# A minibinder against a Sphingomonadales transcription elongation factor

The target was a transcription elongation factor from Sphingomonadales, possibly a single domain of it.

Target sequence: MAGLAGINPEPATTAADVARGVCRLFAQQGLVAIPEVSLPNGRRTDLTAIDAKGRITIVEIKVSRADLHGDGKWPDYCDWCDRFYWALASGLDPAILETEGYRRETSGLIVADRYGAAVVREAASCNIAPARRKAELLRIGRLAMRRSMVAADPELAVGWNEG

Starting binder sequence: SALRSAVDRFGEANLILNVLRYLVKSPEGRRMPPYMLEKFVRRGERMLRRMRRALRRHGHEMSEEERRALEEFIRDLERMIRRLRRRLRRR

The predicted pose of the binder on its target:
Amino acid sequence: MAGLAGINPEPATTAADVARGVCRLFAQQGLVAIPEVSLPNGRRTDLTAIDAKGRITIVEIKVSRADLHGDGKWPDYCDWCDRFYWALASGLDPAILETEGYRRETSGLIVADRYGAAVVREAASCNIAPARRKAELLRIGRLAMRRSMVAADPELAVGWNEG
Amino acid sequence: SALRSAVDRFGEANLILNVLRYLVKSPEGRRMPPYMLEKFVRRGERMLRRMRRALRRHGHEMSEEERRALEEFIRDLERMIRRLRRRLRRR
Repeated sequence: MAGLAGINPEPATTAADVARGVCRLFAQQGLVAIPEVSLPNGRRTDLTAIDAKGRITIVEIKVSRADLHGDGKWPDYCDWCDRFYWALASGLDPAILETEGYRRETSGLIVADRYGAAVVREAASCNIAPARRKAELLRIGRLAMRRSMVAADPELAVGWNEG
Repeated sequence: SALRSAVDRFGEANLILNVLRYLVKSPEGRRMPPYMLEKFVRRGERMLRRMRRALRRHGHEMSEEERRALEEFIRDLERMIRRLRRRLRRR
């Protein structure tokens, strides 16, 4: 008999797919975003977005049940943004985000795939300190400019300090 | 799969269906203000009309597998829309 070689599953929605869909939603709303922003607290965002008024949105992407067993340290992001969202691959059951580890009172919820995204729970406002927001906007802007320069001329990445 | 491939041509169709399914079964969907729920349902209805139009105009050009996949998707989308419209009428 044929072995346990199973049915070829459909390709899983990736973090890049979710990011693409979220960025499309954000663009429609007038936001701009970049991926993987390191924070001074040691965490790294999946996406960081800025609106026209300088408000900062952080998004954490979850694409599998293994991701959903992540840490309960999402409050560490609220000190660094005006709004925080979980972005879930559209095929995942979002019921697990109802647990206390993913606090629903302040975090929002986006459902996404590579074609788009929808906000199904609005984020409450985090209380980022105004001085911190100003500093973060500068840091994010310089990071985005640096990445744009490297995209235009990859040789600029050689020799940049990695730490 | 043929289902995902046939539906991917409609961009956000899978997203829309999955969002509507989530709204049907979740506390967030039950707590959502009617005007917001209406917006999602209207997006679903627009996609449904677009898919039905494509079947009418181009169904004969689709493989049997593609056509069947699209028809199944349409039925699922219709079902979710009906459930949410019923909920909206009770409010």

All structures and binding outcomes described here were computed predictions rather than measurements.

## The first helix and the target's strands

Predicted binding after G11V/K25E was far weaker than for the starting design, which remained the running best. Both swaps lay in the binder's first helix, where Gly11 had only grazed the target's loop residue Tyr115 and Lys25 had no consistent partner. The variant could not be placed reliably on the target, so there were no new contacts to read. A β-branched valine may have fitted poorly beside Tyr115, but the charge reversal at position 25 could also have been responsible.

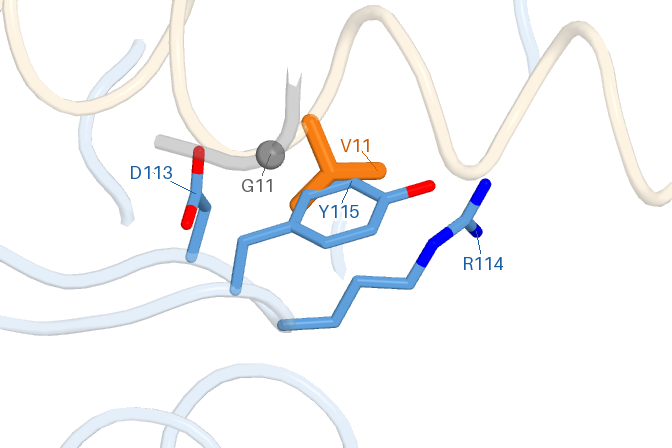
G11V laid onto the earlier design's pose near target Asp113, Arg114 and Tyr115, with the old side chain in gray, the new one in orange and target residues in blue. Dashes in these pictures mark polar contacts in a single prediction; the text counts only contacts that most of the models share.

The computed effect of F40Q was stronger binding, and this variant became the running best. In the binder's third helix, Phe40 had rested on the target's strand residue Ala118, whereas glutamine only brushed Ala118 and Val119. Meanwhile, binder Val19, Leu23 and Met36 settled against target Ala118, Val120 and Glu122, respectively. Removing the bulky ring plausibly let these neighbors approach the strand. That apparently outweighed the loss of binder Asp8's packing on target Tyr115 and of a backbone hydrogen bond between binder Leu15 and target Asp113.

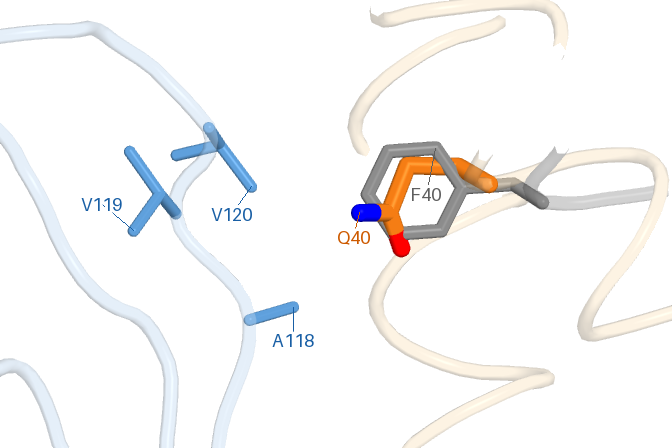
F40Q beside target Ala118, Val119 and Val120.

## The second helix and the adjoining loop

The R4Y/E28H variant was predicted to bind much worse and was dropped. In the binder's first helix, Arg4 had lain against target Glu10, and tyrosine found no lasting contact. In the second helix, Glu28 had formed a salt bridge with target Arg121. Histidine still touched Arg121 and hydrogen-bonded to the backbone of target Val120, but a mostly neutral ring could not replace the ion pair. The binder also shifted, lifting its Leu23 off Val120. Lost charge complementarity was a reasonable explanation, though neither swap was tested alone.

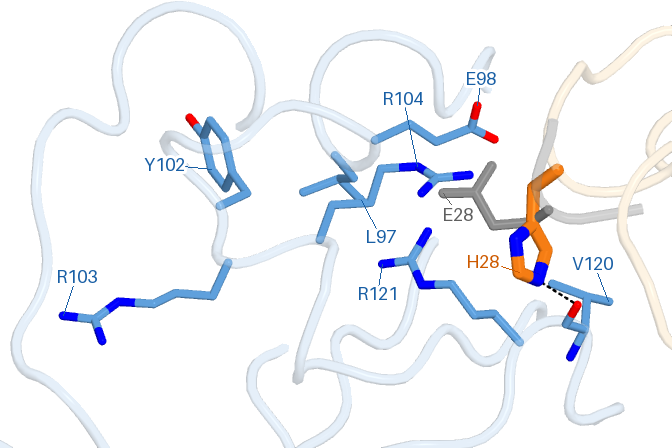
E28H among target residues including Glu98, Arg104, Val120 and Arg121.

M32L made modelled binding weaker, so methionine stayed. From the loop after the binder's second helix, Met32 had reached across to target Val120. Leucine hardly touched that valine, and binder Leu23 lost its contact with it too. Since both side chains are hydrophobic, the difference probably lay in shape, leucine being shorter, branched and less adaptable.

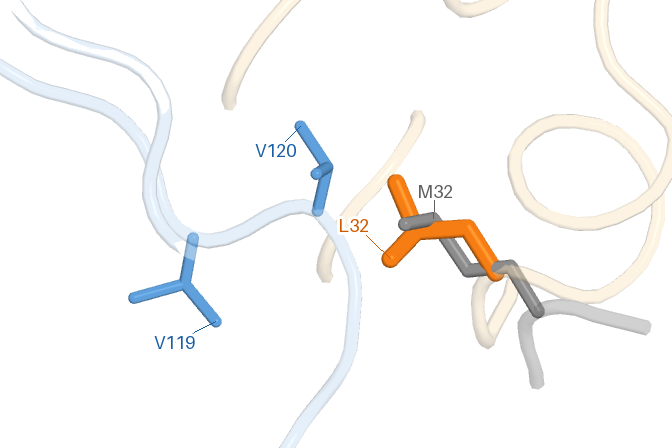
M32L next to target Val119 and Val120.

Set against the running best, M32Q ranked about equally for predicted binding and was not adopted. Glutamine leaned on target Arg121 instead of Val120. Binder Leu23 again left Val120, but this time binder Met36 covered it, and binder Tyr22 picked up target Leu109. Together with the leucine result, this suggested that a long, unbranched side chain mattered more here than hydrophobicity alone.

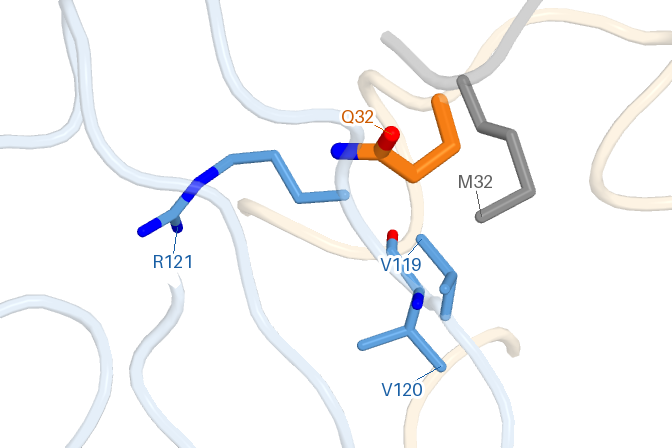
M32Q with target Val119, Val120 and Arg121.

Binding after R31W was predicted to be reduced, and the running best stood. Arg31, in the binder's second helix, had sat near target Arg103, so the swap removed a potential repulsion. However, tryptophan made no stable contact in return, and the hydrogen bond from binder Asn18 to target Ser90 disappeared. The local contacts did not explain the decline.

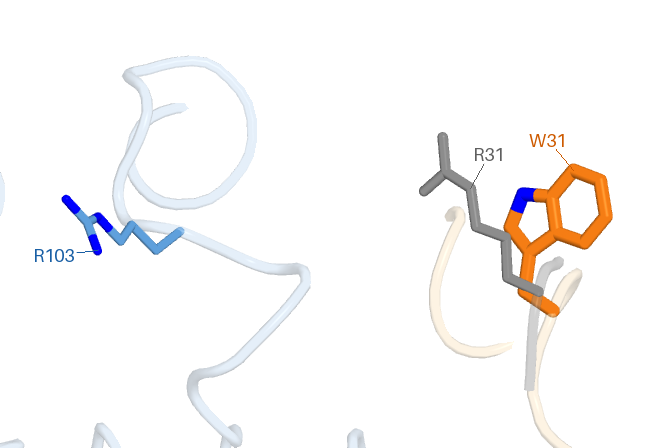
R31W near target Arg103.

## The strand face and its margins

The expected effect of L15A was far weaker binding, so leucine was kept. Leu15 projected from the binder's first helix onto target Val111, Ala112, Asp113, Gly116 and Ala117, the strand residues on either side of the Tyr115 loop. With alanine, no dependable binding arrangement emerged. A surface rich in glycine and alanine leaves room for a large hydrophobic partner, and a lone methyl group presumably could not fill it.

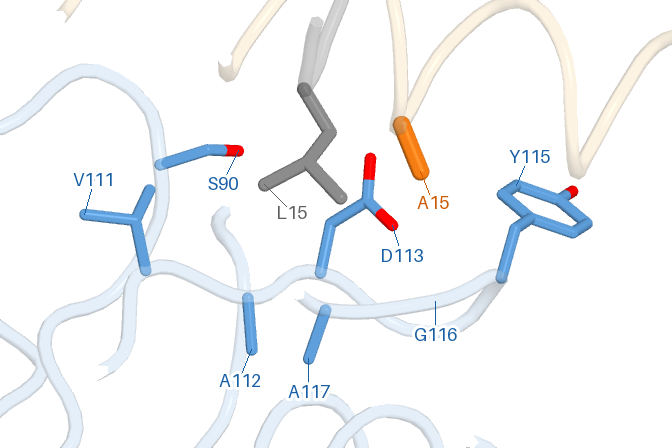
L15A with target residues including Val111, Ala112, Asp113, Gly116 and Ala117.

The S26T/P27V variant bound about as well in the prediction and was not carried forward. At the entrance to the binder's second helix, Ser26 had lacked a regular partner and Pro27 had skimmed target Glu98. Threonine now lay against the target's helical Pro94 and Glu98, while valine packed against Glu98 and made a backbone hydrogen bond to it. Yet binder Arg4, Glu12 and Asn18 lost interactions with target Glu10, Tyr115 and Ser90, respectively. Gains in one region seemed to cancel losses in another.

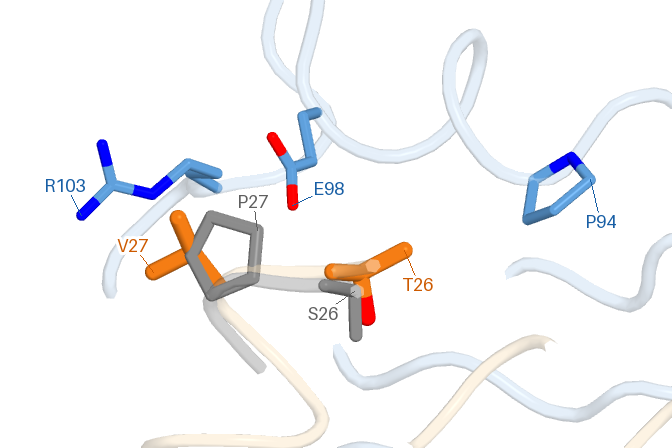
S26T/P27V beside target Pro94, Glu98 and Arg103.

L15P made computed binding much weaker and was discarded. As with alanine, the binder's packing across the target patch from Val111 to Ala117 gave way to a complex that could not be modelled with confidence. Proline lacks leucine's reach and also disrupts helical hydrogen bonding. Both results pointed to binder position 15 as an anchor that needed bulk.

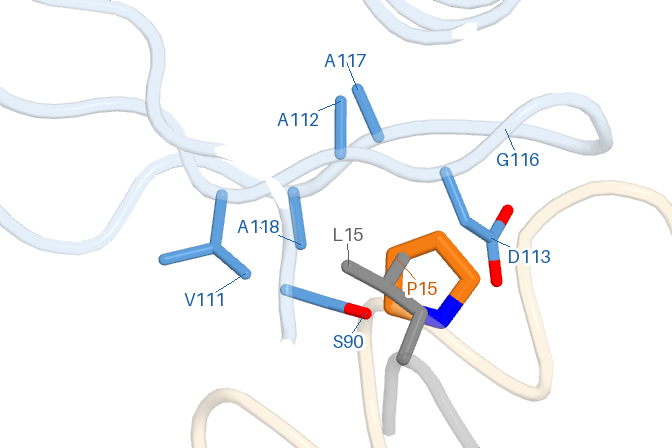
L15P with target residues including Ser90, Val111, Gly116 and Ala118.

Compared with the running best, R43Y ranked lower for predicted binding and was set aside. From the binder's third helix, Arg43 had hydrogen-bonded to the backbone of target Ala117, whereas tyrosine made no persistent contact. Arginine's long, flexible chain ends in several hydrogen-bond donors, and the stiffer tyrosine probably could not bring its hydroxyl to the same spot.

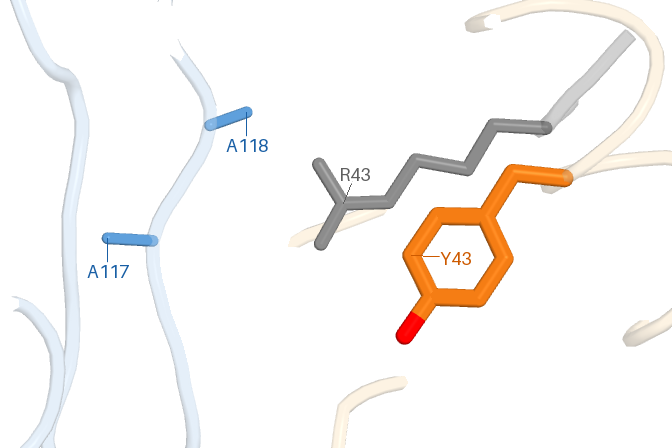
R43Y near target Ala117 and Ala118.

Modelled binding after V19T/M36L was greatly reduced, and neither swap was kept. In the binder's first helix, Thr19 touched target Val111 and Ala118 as valine had, and in the third helix Leu36 retained methionine's contact with target Glu122. Binder Asp8 even gained a salt bridge to target Arg114, so the contacts did not account for the drop. Burying a hydroxyl against nonpolar side chains may have been costly, as may losing methionine's flexibility.

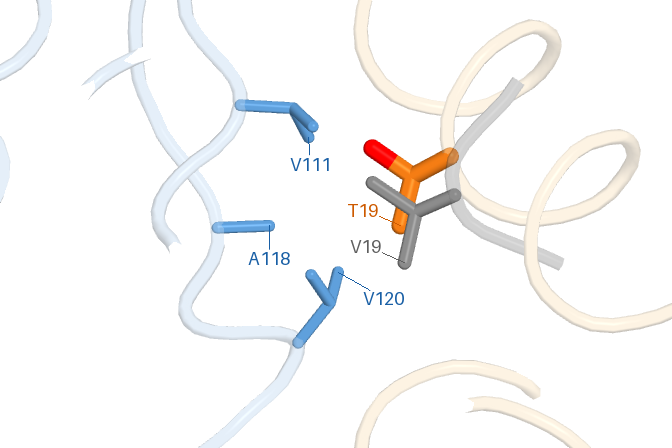
V19T facing target Val111, Ala118 and Val120.

## Along the first helix, from target Tyr115 to Pro94

The predicted effect of D8L/G11K/L15F was weaker binding, leaving the running best unchanged. On the binder's first helix, Leu8 lost aspartate's faint contact with target Tyr115, while Lys11 lay along that ring and paired with target Glu10. Phe15 covered the same target residues as leucine had. The binder shifted, however, and its Arg4, Asn18 and Val19 lost interactions with target Glu10, Ser90 and Val111, respectively. The cost could not be assigned to any one swap.

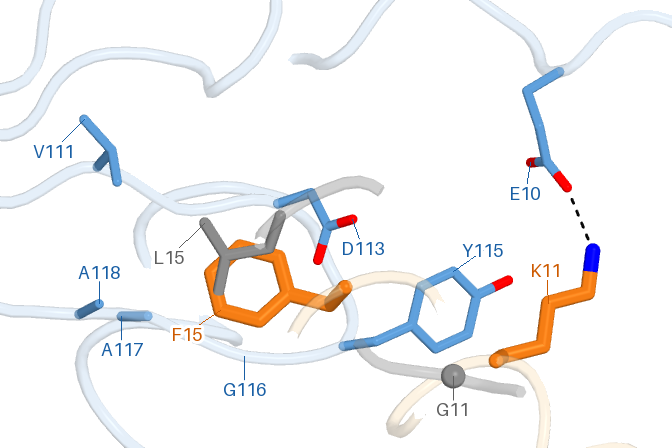
L15F and G11K with target residues including Glu10, Val111, Tyr115 and Gly116.

The L15F/Y22L variant was predicted to bind better and became the running best, with F40Q retained. Binder Phe15 held leucine's patch and extended it to target Ser90. Farther along the helix, Tyr22 had contacted target Pro94 and Val120, whereas Leu22 contacted Pro94 and Val111. The binder repositioned, bringing its Phe10 onto target Leu4 and its Glu28 onto target Pro94 and Val120, while its Arg4, Glu12 and Asn18 gave up interactions. A larger residue at 15 and a smaller one at 22 may have seated the helix better, though their separate contributions remained unknown.

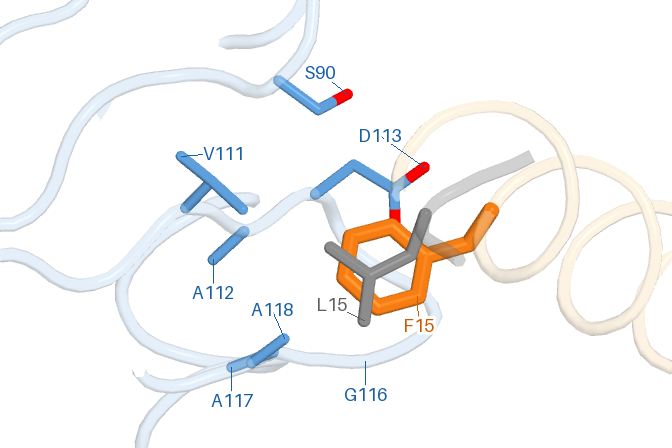
L15F against target residues including Ser90, Val111, Ala112, Asp113 and Ala117.

G11A made predicted binding weaker, so glycine stayed. The added methyl packed against target Tyr115, which glycine had scarcely reached, and binder Glu28 traded target Val120 for Leu109. Alanine usually stabilizes a helix, and the contacts offered no clear reason for the loss. Perhaps the methyl nudged the binder without supplying enough in return.

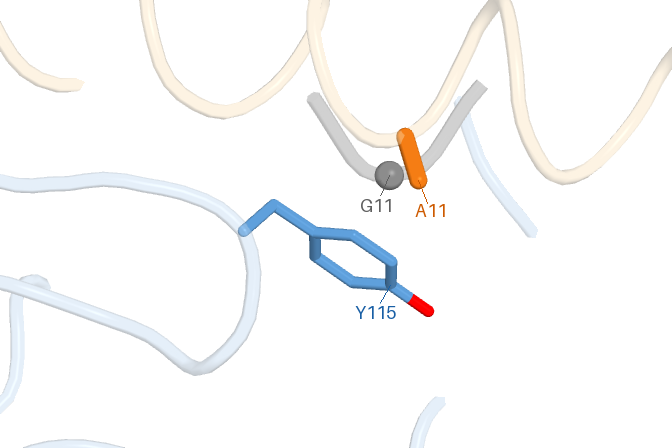
G11A beside target Tyr115.

Against the running best, G11K/P27E ranked about level for computed binding and was not taken up. Binder Lys11 again lay on target Tyr115 and formed a salt bridge with target Glu10, while Glu27, like the proline it replaced, had no settled partner. The binder moved, gaining salt bridges from its Glu12 to target Arg24 and from its Glu28 to target Arg104. Position 11 could therefore accept a long side chain in this setting, possibly because new ion pairs offset the cost of accommodating it.

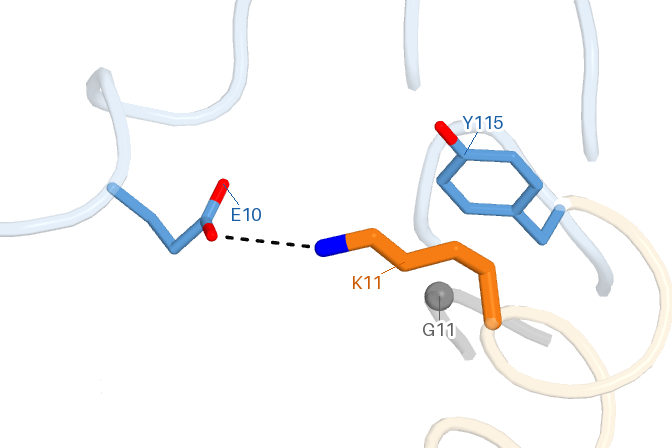
G11K with target Glu10 and Tyr115.

## Hydrophobic contacts and the charged rim

Binding after F10Y/V19A/R31I was predicted to fall sharply, and the variant was dropped. Binder Tyr10 preserved phenylalanine's contact with target Leu4, but Ala19 only just reached target Ala118, where valine had packed. Binder Arg31 had by now formed a salt bridge with target Glu98, albeit close to the like-charged Arg104, and isoleucine engaged neither. Thinner packing and the missing ion pair were both plausible causes. As with V19T, the swap at position 19 was not isolated.

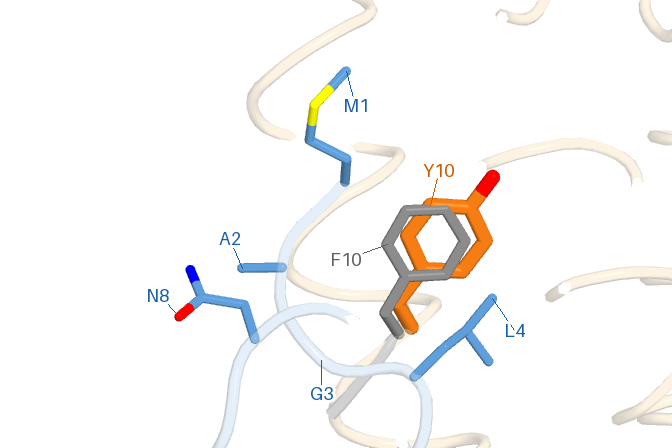
F10Y near target Met1, Ala2, Gly3, Leu4 and Asn8.

The modelled effect of D8S/M32S was much weaker binding, and the running best held. Binder Asp8 had lightly touched target Arg20 and Tyr115, and serine kept only the latter. In the binder's loop, Ser32 fell almost short of target Val120. Nearby packing rearranged, with binder Leu22 moving from target Val111 to Val120 and binder Glu28 leaving target Pro94 and Val120. This fitted the idea that position 32 needed reach, although losing the charge at position 8 may also have mattered.

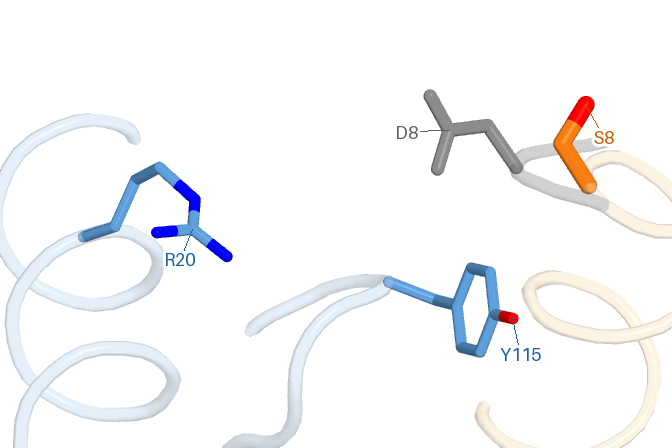
D8S with target Arg20 and Tyr115.

The E12Q/L22M/P27E variant was predicted to bind better and became the running best. In the binder's first helix, Gln12 rested on target Tyr115, which glutamate had only grazed, and Met22 added target Val120 to leucine's contacts with Pro94 and Val111. Binder position 27 still had no steady partner, but neighboring Glu28 gained packing on target Leu109 and salt bridges to target Arg104 and Arg121. A hydrogen bond from binder Tyr35 to target Glu122 was lost. A neutral amide beside the ring, methionine's reach and better charge pairing could each have contributed.

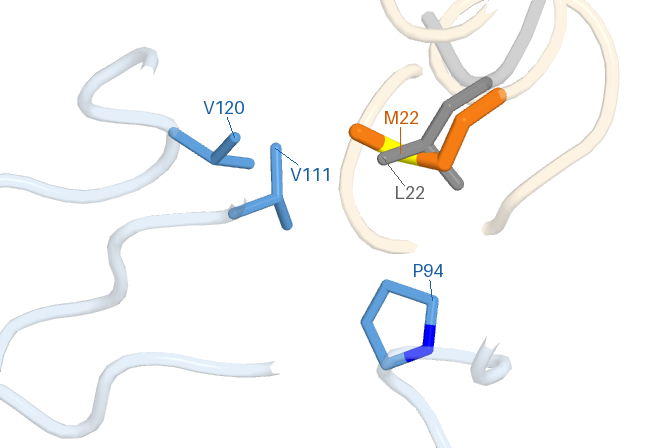
L22M against target Pro94, Val111 and Val120.

## The interface as a whole

That last variant was the best overall, with predicted binding far better than at the start. Relative to the starting design, it carried E12Q/L15F/Y22M/P27E/F40Q.

Final binder sequence: SALRSAVDRFGQANFILNVLRMLVKSEEGRRMPPYMLEKQVRRGERMLRRMRRALRRHGHEMSEEERRALEEFIRDLERMIRRLRRRLRRR

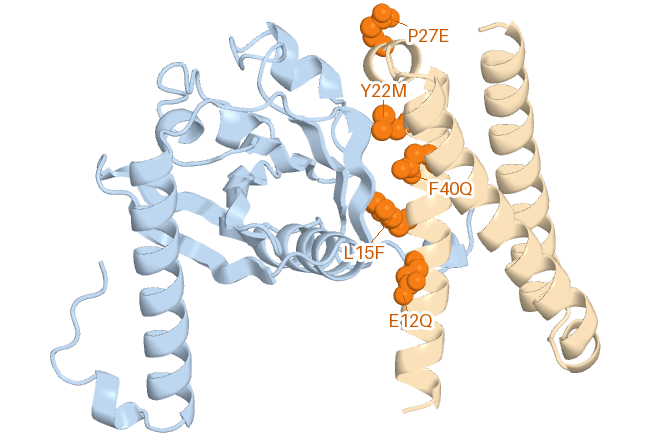
The whole final complex, with the target in pale blue, the binder in pale orange and the side chains that differ from the start as orange spheres.

The predictions favored hydrophobic coverage of the target's strands. Binder position 15 needed a large nonpolar side chain, leucine or phenylalanine, over the target patch from Val111 to Ala117. In the best design, binder Val19 covered target Ala118, and binder Met22 spanned target Pro94, Val111 and Val120. A long, unbranched residue suited position 32 beside that same valine, while binder Met36 lay along target Val119 to Glu122. At position 40, glutamine was preferred to phenylalanine. Away from the strands, binder Phe10 and Phe73 met target Leu4.

Around this core, the favored design placed binder Gln12 on target Tyr115 and binder Arg43 on the backbone of target Ala117. It also matched charges, pairing binder Asp8 with target Arg20 and Arg24, binder Glu28 with target Arg104 and Arg121, and binder Arg31 with target Glu98.

The predictions for single swaps argued against alanine or proline at binder position 15, alanine at 11, tryptophan at 31, leucine at 32 and tyrosine at 43. Combined swaps cautioned, less directly, against a smaller or polar residue at 19, a short one at 32 and loss of the acid at 28. Added contacts alone did not ensure better predicted binding, since gains in one place often came with losses in another.